Engineer: The target is a bacterial acylphosphatase: MAKTAFKGYLSGLVQGVGMRYSVSQVAKEIGVSGGYVRNLRDGRVEVYIEGDEERVEELKRILESNEVGTGQIEEVEGEWLEPQENLTEFEIRK

The starting nanobody, numbered sequentially rather than by an antibody scheme, is: QVKLEESGGGLVQAGRSLRLSCAASEHLDSLYSMGWFRQAPGKERESVAVINLKRDTTSYADSVKGRFTISRDNAKKTLYLQMNSLKPEDTAVYYCAAVDDEYDDPDSWGQGTQVTVSS

Predicted structure:
């Protein structure tokens, strides 16, 4: 049971559409160990996810298939990482 | 709570243009973000365009990029949606919304204005 992390950047119509809240709810339902979601000044949404590899992969897949809220995720760019923050909650950041 | 009123909808032929207006009860500088959303018959409401009023940055749905432009006039407390090269699939009720800073979610809505694009 390997822990992993994914840091992703969501492009599209992703700000002003409830994306941060929707992502946080899905993250809690899936049960990732922690992470955060925040709006970037360039119009993208940054998502960082830590947890069991299978659960992190599930959240990543949901983002990639645009199954989150009323926003329109057109692209998810990102990378797999070793867990870097050891977060115990999924946070909405400004 | 900001009050929003849309106008400018109507029936237009495909290929033509239309400009929607959204009058706000507050100065736009006091708001965080605003957007246009639409709902076609039998479909879920979808986001069309959003402007961050603090940074003056805009985002668009892929289906309208290059054709629609969101803009504002602070003096008139009005948000606009310029819709060029209209297509029948743009037919919908268009809603203006103000977006809450804390939740980044539309929380104040207008009553909507109908746009119908005929072929």
């Amino acid at each position: 049971m390997a822990k992993t992390a994914f840091k992703g950047y969501l492009s599209g119509l992703v700000q002003g559409v409830g994306m941060r809240y929707s992502v946080s709810q899905v993250a809690k339902e899936i049960g990732v160990s922690g992470g955060y979601v925040r709006n970037l000044r360039d119009g993208r949404v940054e998502v960082y996810i830590e947890g069991d590899e299978e659960r992190v992969e599930e959240l990543k897949r949901i983002l990639e298939s645009n199954e989150v809220g009323t926003g329109q995720i057109e692209e998810v760019e990102g990378e797999w990482l070793e867990p870097q923050e050891n977060l115990t909650e999924f946070e909405i950041r400004k | 709570q900001v009050k929003l009123e849309e106008s400018g909808g109507g029936l237009v032929q495909a290929g033509r243009s239309l400009r929607l207006s959204c009058a706000a009860s507050e100065h736009l500088d006091s708001l965080y973000s605003m957007g246009w959303f639409r709902q076609a018959p039998g479909k879920e409401r979808e986001s069309v365009a959003v402007i961050n009023l603090k940074r003056d940055t805009t985002s668009y749905a892929d289906s309208v990029k290059g054709r629609f432009t969101i803009s504002r006039d602070n003096a008139k407390k009005t948000l606009y949606l310029q819709m060029n090269s209209l297509k029948p699939e743009d037919t919908a009720v268009y809603y203006c919304a103000a977006v809450d800073d804390e939740y980044d979610d539309p929380d104040s809505w207008g009553q909507g204005t109908q746009v119908t694009v005929s072929s």

Analyst: All structures and outcomes here are computed predictions, and none comes from an assay.

Engineer: The first round is D101->F in CDR3. The aspartate makes a backbone hydrogen bond with target R20 and a salt bridge with target K94.

Analyst: Predicted binding is weaker, and no reliable pose emerges. A bulky, nonpolar ring probably suits these basic neighbors poorly. The starting design remains the template.

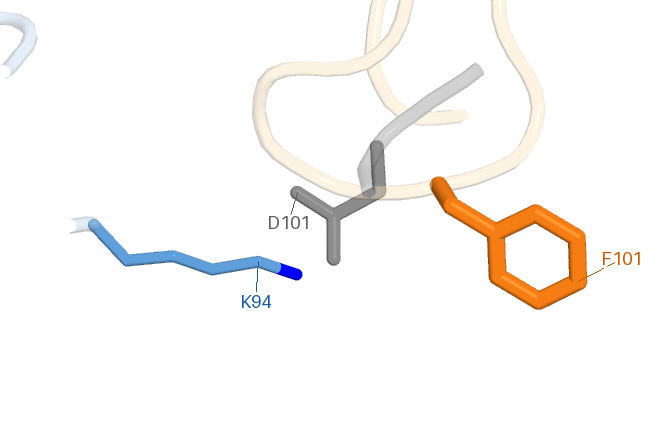
D101->F laid onto the earlier pose near target K94, with the old side chain gray, the new one orange and target residues blue. Each close-up shows one of several predicted models, with close polar atoms joined by dashes; the text follows the consensus of the predictions, so the two can differ.

Engineer: What about S33->Y in CDR1, where serine makes no lasting contact?

Analyst: It is predicted to be helpful and enters the template. Tyrosine lies against target Q15 and G16 and hydrogen-bonds to N39, apparently bridging a gap that serine cannot. That seems to outweigh losses elsewhere, including binder D101's salt bridge to target K94.

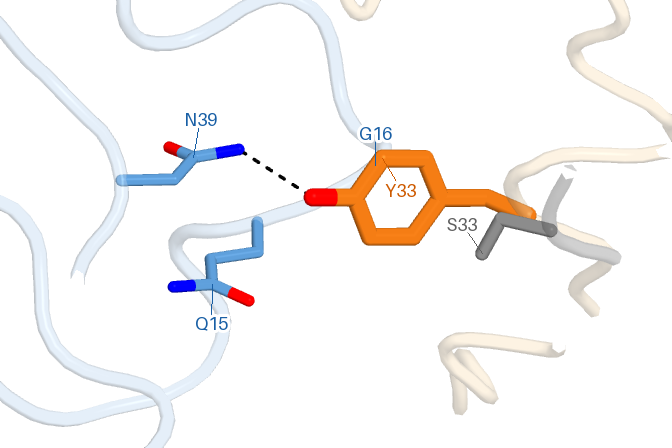
S33->Y with target Q15, G16 and N39.

Engineer: Next is R55->K + D104->E. In CDR2, R55 sits against the like-charged target R41. In CDR3, D104 lies along the target's G16–G18 loop and forms a salt bridge with R20.

Analyst: The pair scores far below the template, with no dependable pose. Both charges are preserved, so side-chain shape or length may matter, though neither change is isolated.

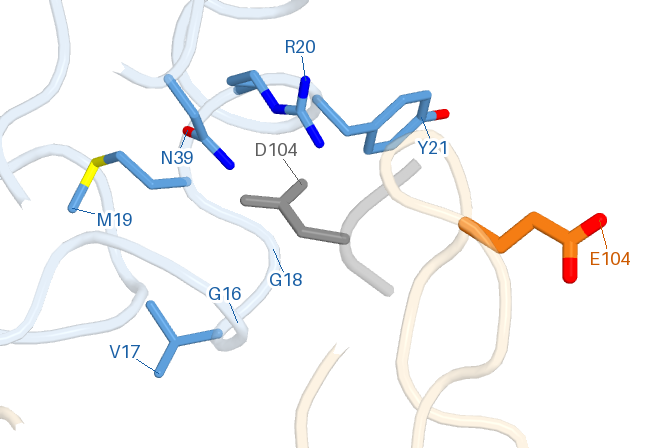
D104->E laid onto the earlier pose, with target G16 through Y21 and N39.

Engineer: And D105->R in CDR3? The aspartate only grazes target G18 and Y21.

Analyst: Predicted binding is stronger, so we keep it. Arginine rests on target Y21 and hydrogen-bonds to it, plausibly because its long, flat-ended side chain suits an aromatic ring. The binder's framework also gains contacts with target T70 and Q72.

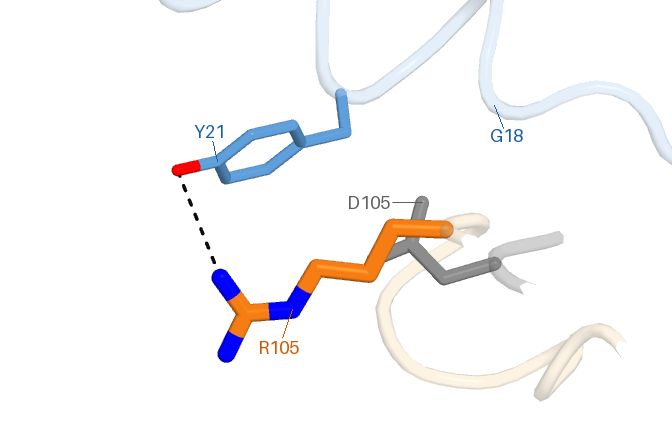
D105->R with target G18 and Y21.

Engineer: Consider R55->S + D101->N + D104->N. R55 is near target R41, while both aspartates hydrogen-bond and form salt bridges with target R20.

Analyst: That is inferior by the score. S55 and N101 make no stable contact, while N104 bonds to the target's V17–G18 backbone and N39. Losing the charge pairing with R20 is a likely cost.

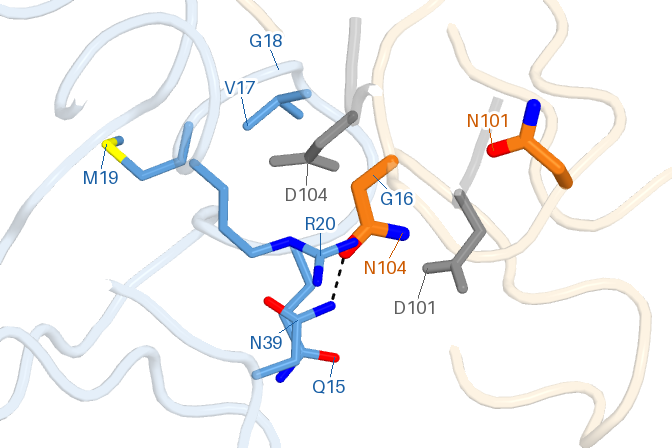
D104->N and D101->N with target Q15 through R20 and N39.

Engineer: How does S59->L fare in CDR2? Serine just brushes target L13.

Analyst: It scores below the template. Leucine meets target L13 and Q15, but binder D101 loses its backbone bond to target R20. The local gain may come at CDR3's expense in this setting.

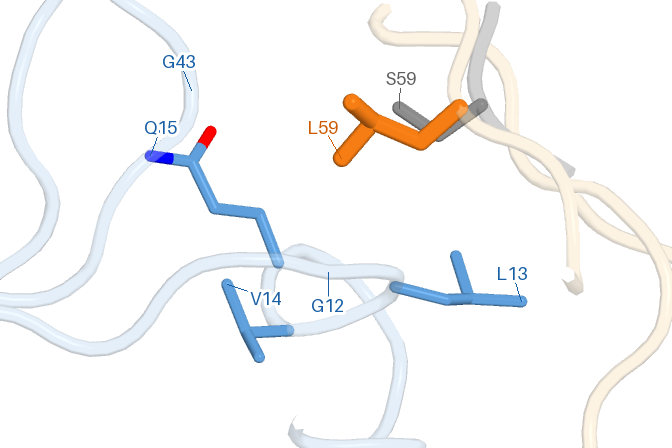
S59->L with target G12 through Q15 and G43.

Engineer: And S59->I, replacing that same light contact?

Analyst: This is predicted to be harmful. Isoleucine settles against target L13, and the contacts don't explain the decline.

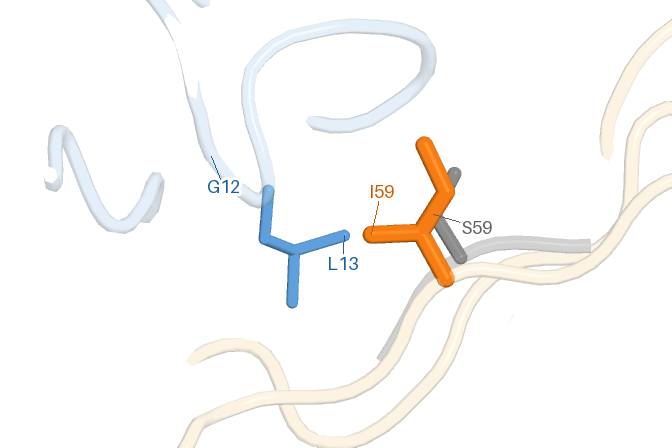
S59->I with target G12 and L13.

Engineer: Take D104->I. The aspartate touches target G18, bonds to the backbone of M19 and R20, and pairs with R20's charge.

Analyst: Predicted binding weakens. Isoleucine touches target V17 instead, and the framework contacts shift. A hydrocarbon side chain offers neither hydrogen bonds nor charge, which this spot appears to need.

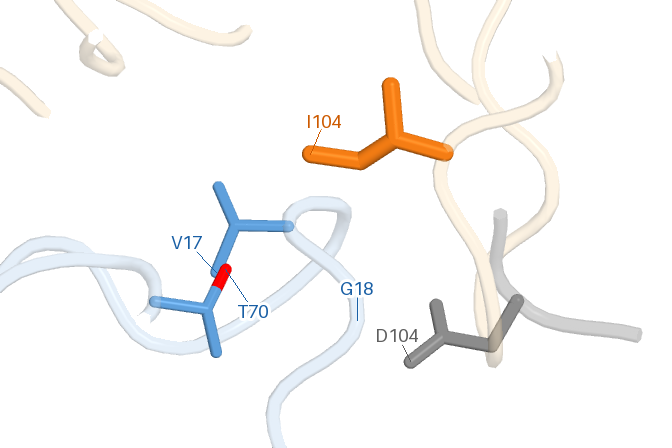
D104->I with target V17, G18 and T70, the old binder laid onto the new pose.

Engineer: What of S59->R + D101->N? Serine skims target L13, and D101 has a backbone bond and a salt bridge to target R20.

Analyst: Together they are predicted to be harmless but no improvement, so the template stands. R59 only brushes target L13, D42 and G43. N101 keeps the backbone bond and hydrogen-bonds to R20, suggesting that a neutral polar group can serve here.

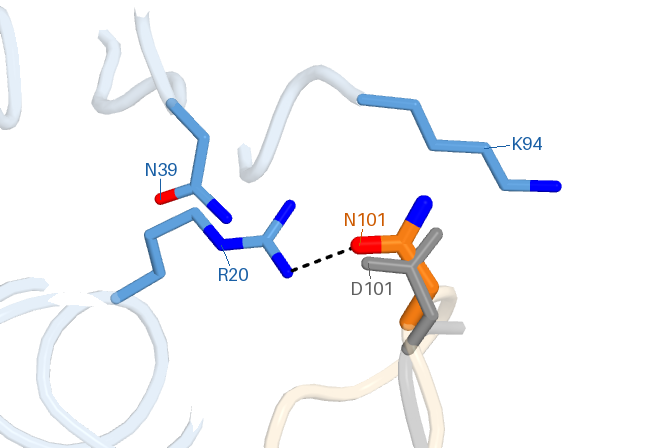
D101->N with target R20, N39 and K94.

Engineer: Now Y103->F in CDR3, where tyrosine lightly touches target Y21 and I92.

Analyst: It scores about level and is not adopted. Phenylalanine makes the same faint contacts, so the hydroxyl seems to contribute little.

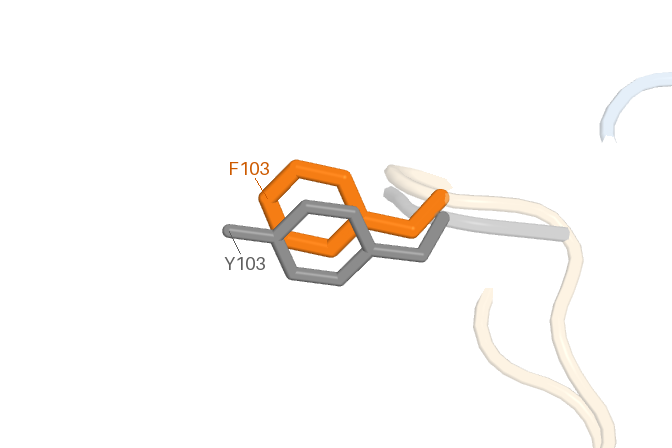
Y103->F, with no target residue near enough to draw.

Engineer: This round is T57->I + S59->L + Y103->D. In CDR2, T57 has no regular partner and S59 grazes target L13. Y103 grazes target Y21 and I92.

Analyst: The combination is superior by the score and becomes the template. I57 brushes target R41–G43, L59 rests on L13 and Q15, and D103 lies against Y21, bonding backbone to backbone. Binder E102 also gains a salt bridge to target K94. Leucine alone scored lower, so its value may depend on its companions, but no single change can take the credit.

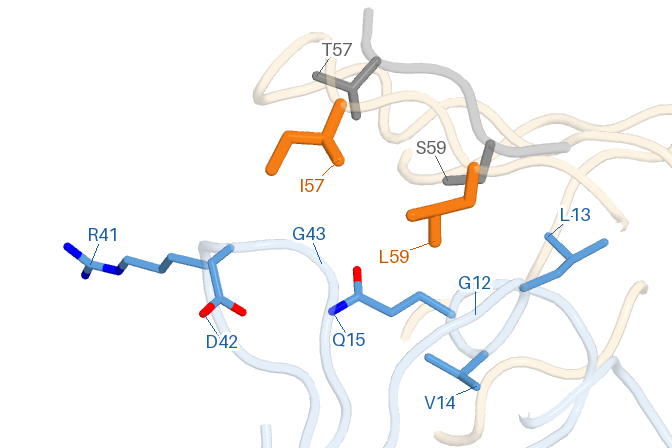
S59->L and T57->I with target G12 through Q15 and R41 through G43.

Engineer: Then E102->Y + D104->Q in CDR3? E102 pairs with target K94. D104 follows the target's G16–G18 loop, pairs with R20 and hydrogen-bonds to N39.

Analyst: Predicted binding is much weaker. Y102 makes a backbone bond to target R20, and Q104 still meets G18 and R20, but both salt bridges vanish. Binder D101 and D103 also lose their bonds to target R20 and Y21. Removing these acids probably loosens the whole loop's grip.

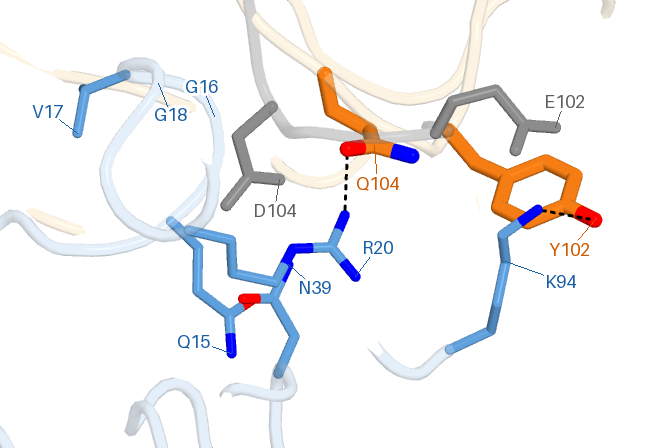
D104->Q and E102->Y with target Q15 through G18, R20, N39 and K94.

Engineer: What about L59->Y? Leucine sits against target L13 and Q15.

Analyst: It scores below the template. Tyrosine keeps those contacts, reaches target G43 and hydrogen-bonds to Q15. The added contacts leave the drop unexplained.

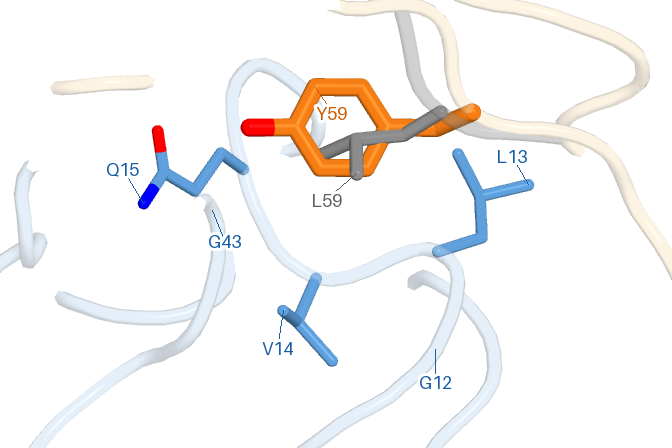
L59->Y with target G12 through Q15 and G43.

Engineer: Next, D101->S + D104->Y + R105->D. Both aspartates pair with target R20, D104 also holds the G16–G18 loop and N39, and R105 leans on target Y21.

Analyst: This is predicted to be very harmful, and no trustworthy pose is found. It probably strips too many CDR3 anchors at once, though their shares can't be separated.

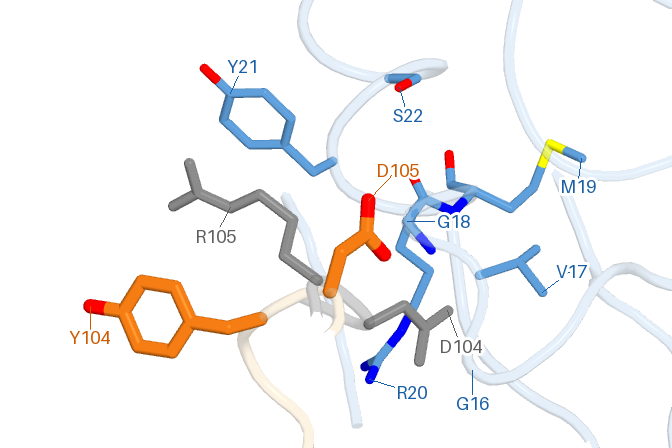
D104->Y and R105->D laid onto the earlier pose, with target G16 through S22.

Engineer: How about L53->E + T58->Q in CDR2? Neither old residue consistently touches the target.

Analyst: The pair scores above the template and is carried forward. The new residues make no lasting contact either, so the effect may be indirect. Binder I57 now rests on target R41 and G43, Y32 takes over Y33's hydrogen bond to target N39, and R55 no longer crowds the like-charged R41.

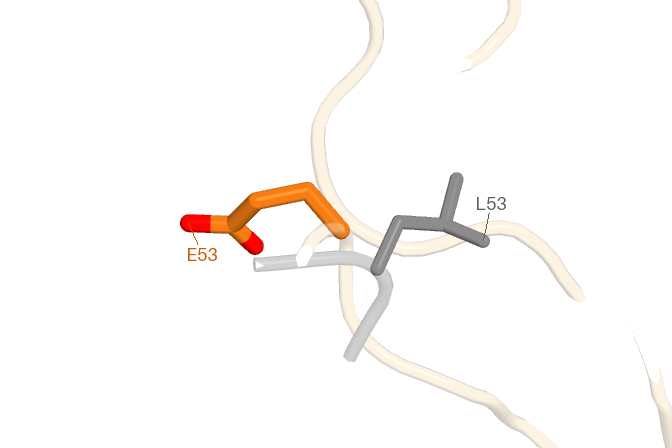
L53->E, with no target residue close enough to show.

Engineer: And D104->E by itself? Aspartate bonds to the target's G16–G18 backbone and N39, and forms a salt bridge with R20.

Analyst: It is inferior by the score. Glutamate keeps bonds to target G16, G18 and N39, but loses the V17 backbone bond and the R20 salt bridge. The charge is unchanged, so the extra carbon likely misplaces the carboxylate.

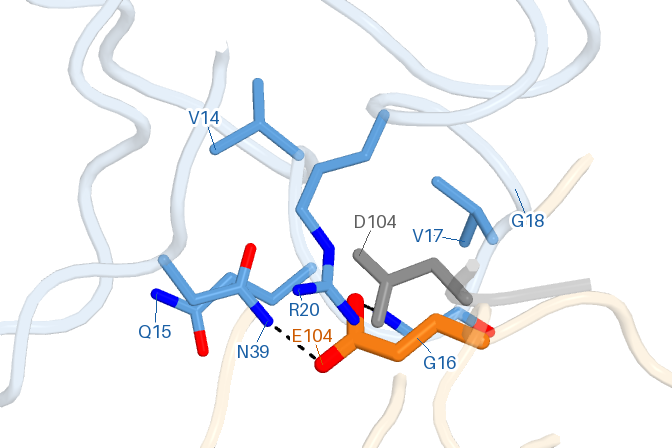
D104->E with target V14 through G18, R20 and N39.

Engineer: What about L59->S + R105->D? L59 contacts target L13 and Q15, and R105 contacts target Y21.

Analyst: Predicted binding is far weaker. S59 retains only target L13, and D105 scarcely reaches G18 and Y21. Binder I57 loses target R41, and E102 its salt bridge to K94. Shortening both side chains plausibly weakens CDR2's and CDR3's hold together.

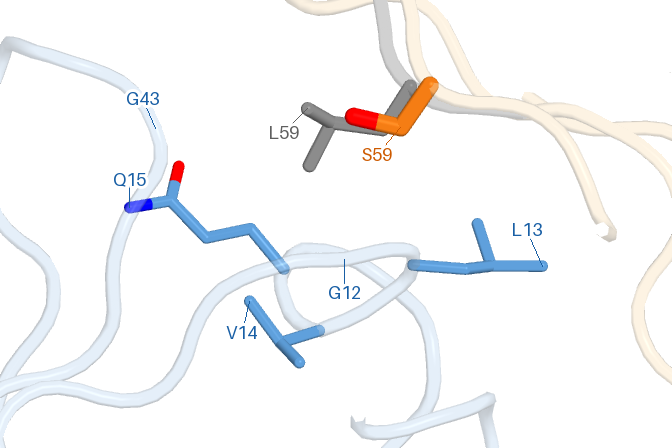
L59->S with target G12 through Q15 and G43.

Engineer: Which design is best overall?

Analyst: The one combining S33->Y + L53->E + T57->I + T58->Q + S59->L + Y103->D + D105->R. It scores far above the start, and its predicted interface is confident.

Its sequence is: QVKLEESGGGLVQAGRSLRLSCAASEHLDSLYYMGWFRQAPGKERESVAVINEKRDIQLYADSVKGRFTISRDNAKKTLYLQMNSLKPEDTAVYYCAAVDDEDDRPDSWGQGTQVTVSS

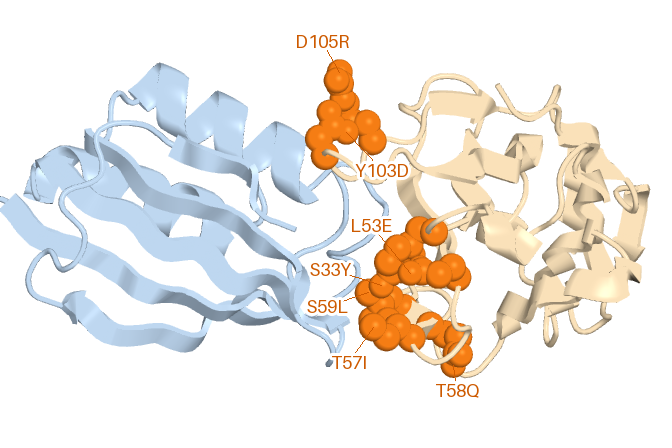
The final complex, with the target pale blue, the binder pale orange and side chains that differ from the start as orange spheres.

Engineer: So what does this target want from a binder?

Analyst: The predictions favor a short acid at binder position 104, fitted against the target's G16–G18 loop, R20 and N39. Every variant replacing that aspartate scores lower, even glutamate alone. They also favor tyrosine at 33 against target Q15 and G16, and arginine at 105 against target Y21.

In support, binder E102 pairs with target K94, D103 bonds to Y21's backbone, and a small polar residue at 101 meets R20. The binder's F37, S47 and V50 cover the target's hydrophobic L13 and V17, while framework K65 pairs with target E74. Aliphatic residues at 57 and 59 are favored as part of a combination with D103.

The predictions argue against aromatic bulk at 101, tyrosine at 59, aspartate at 105, and removing several of the CDR3 acids that face target R20 and K94 at once.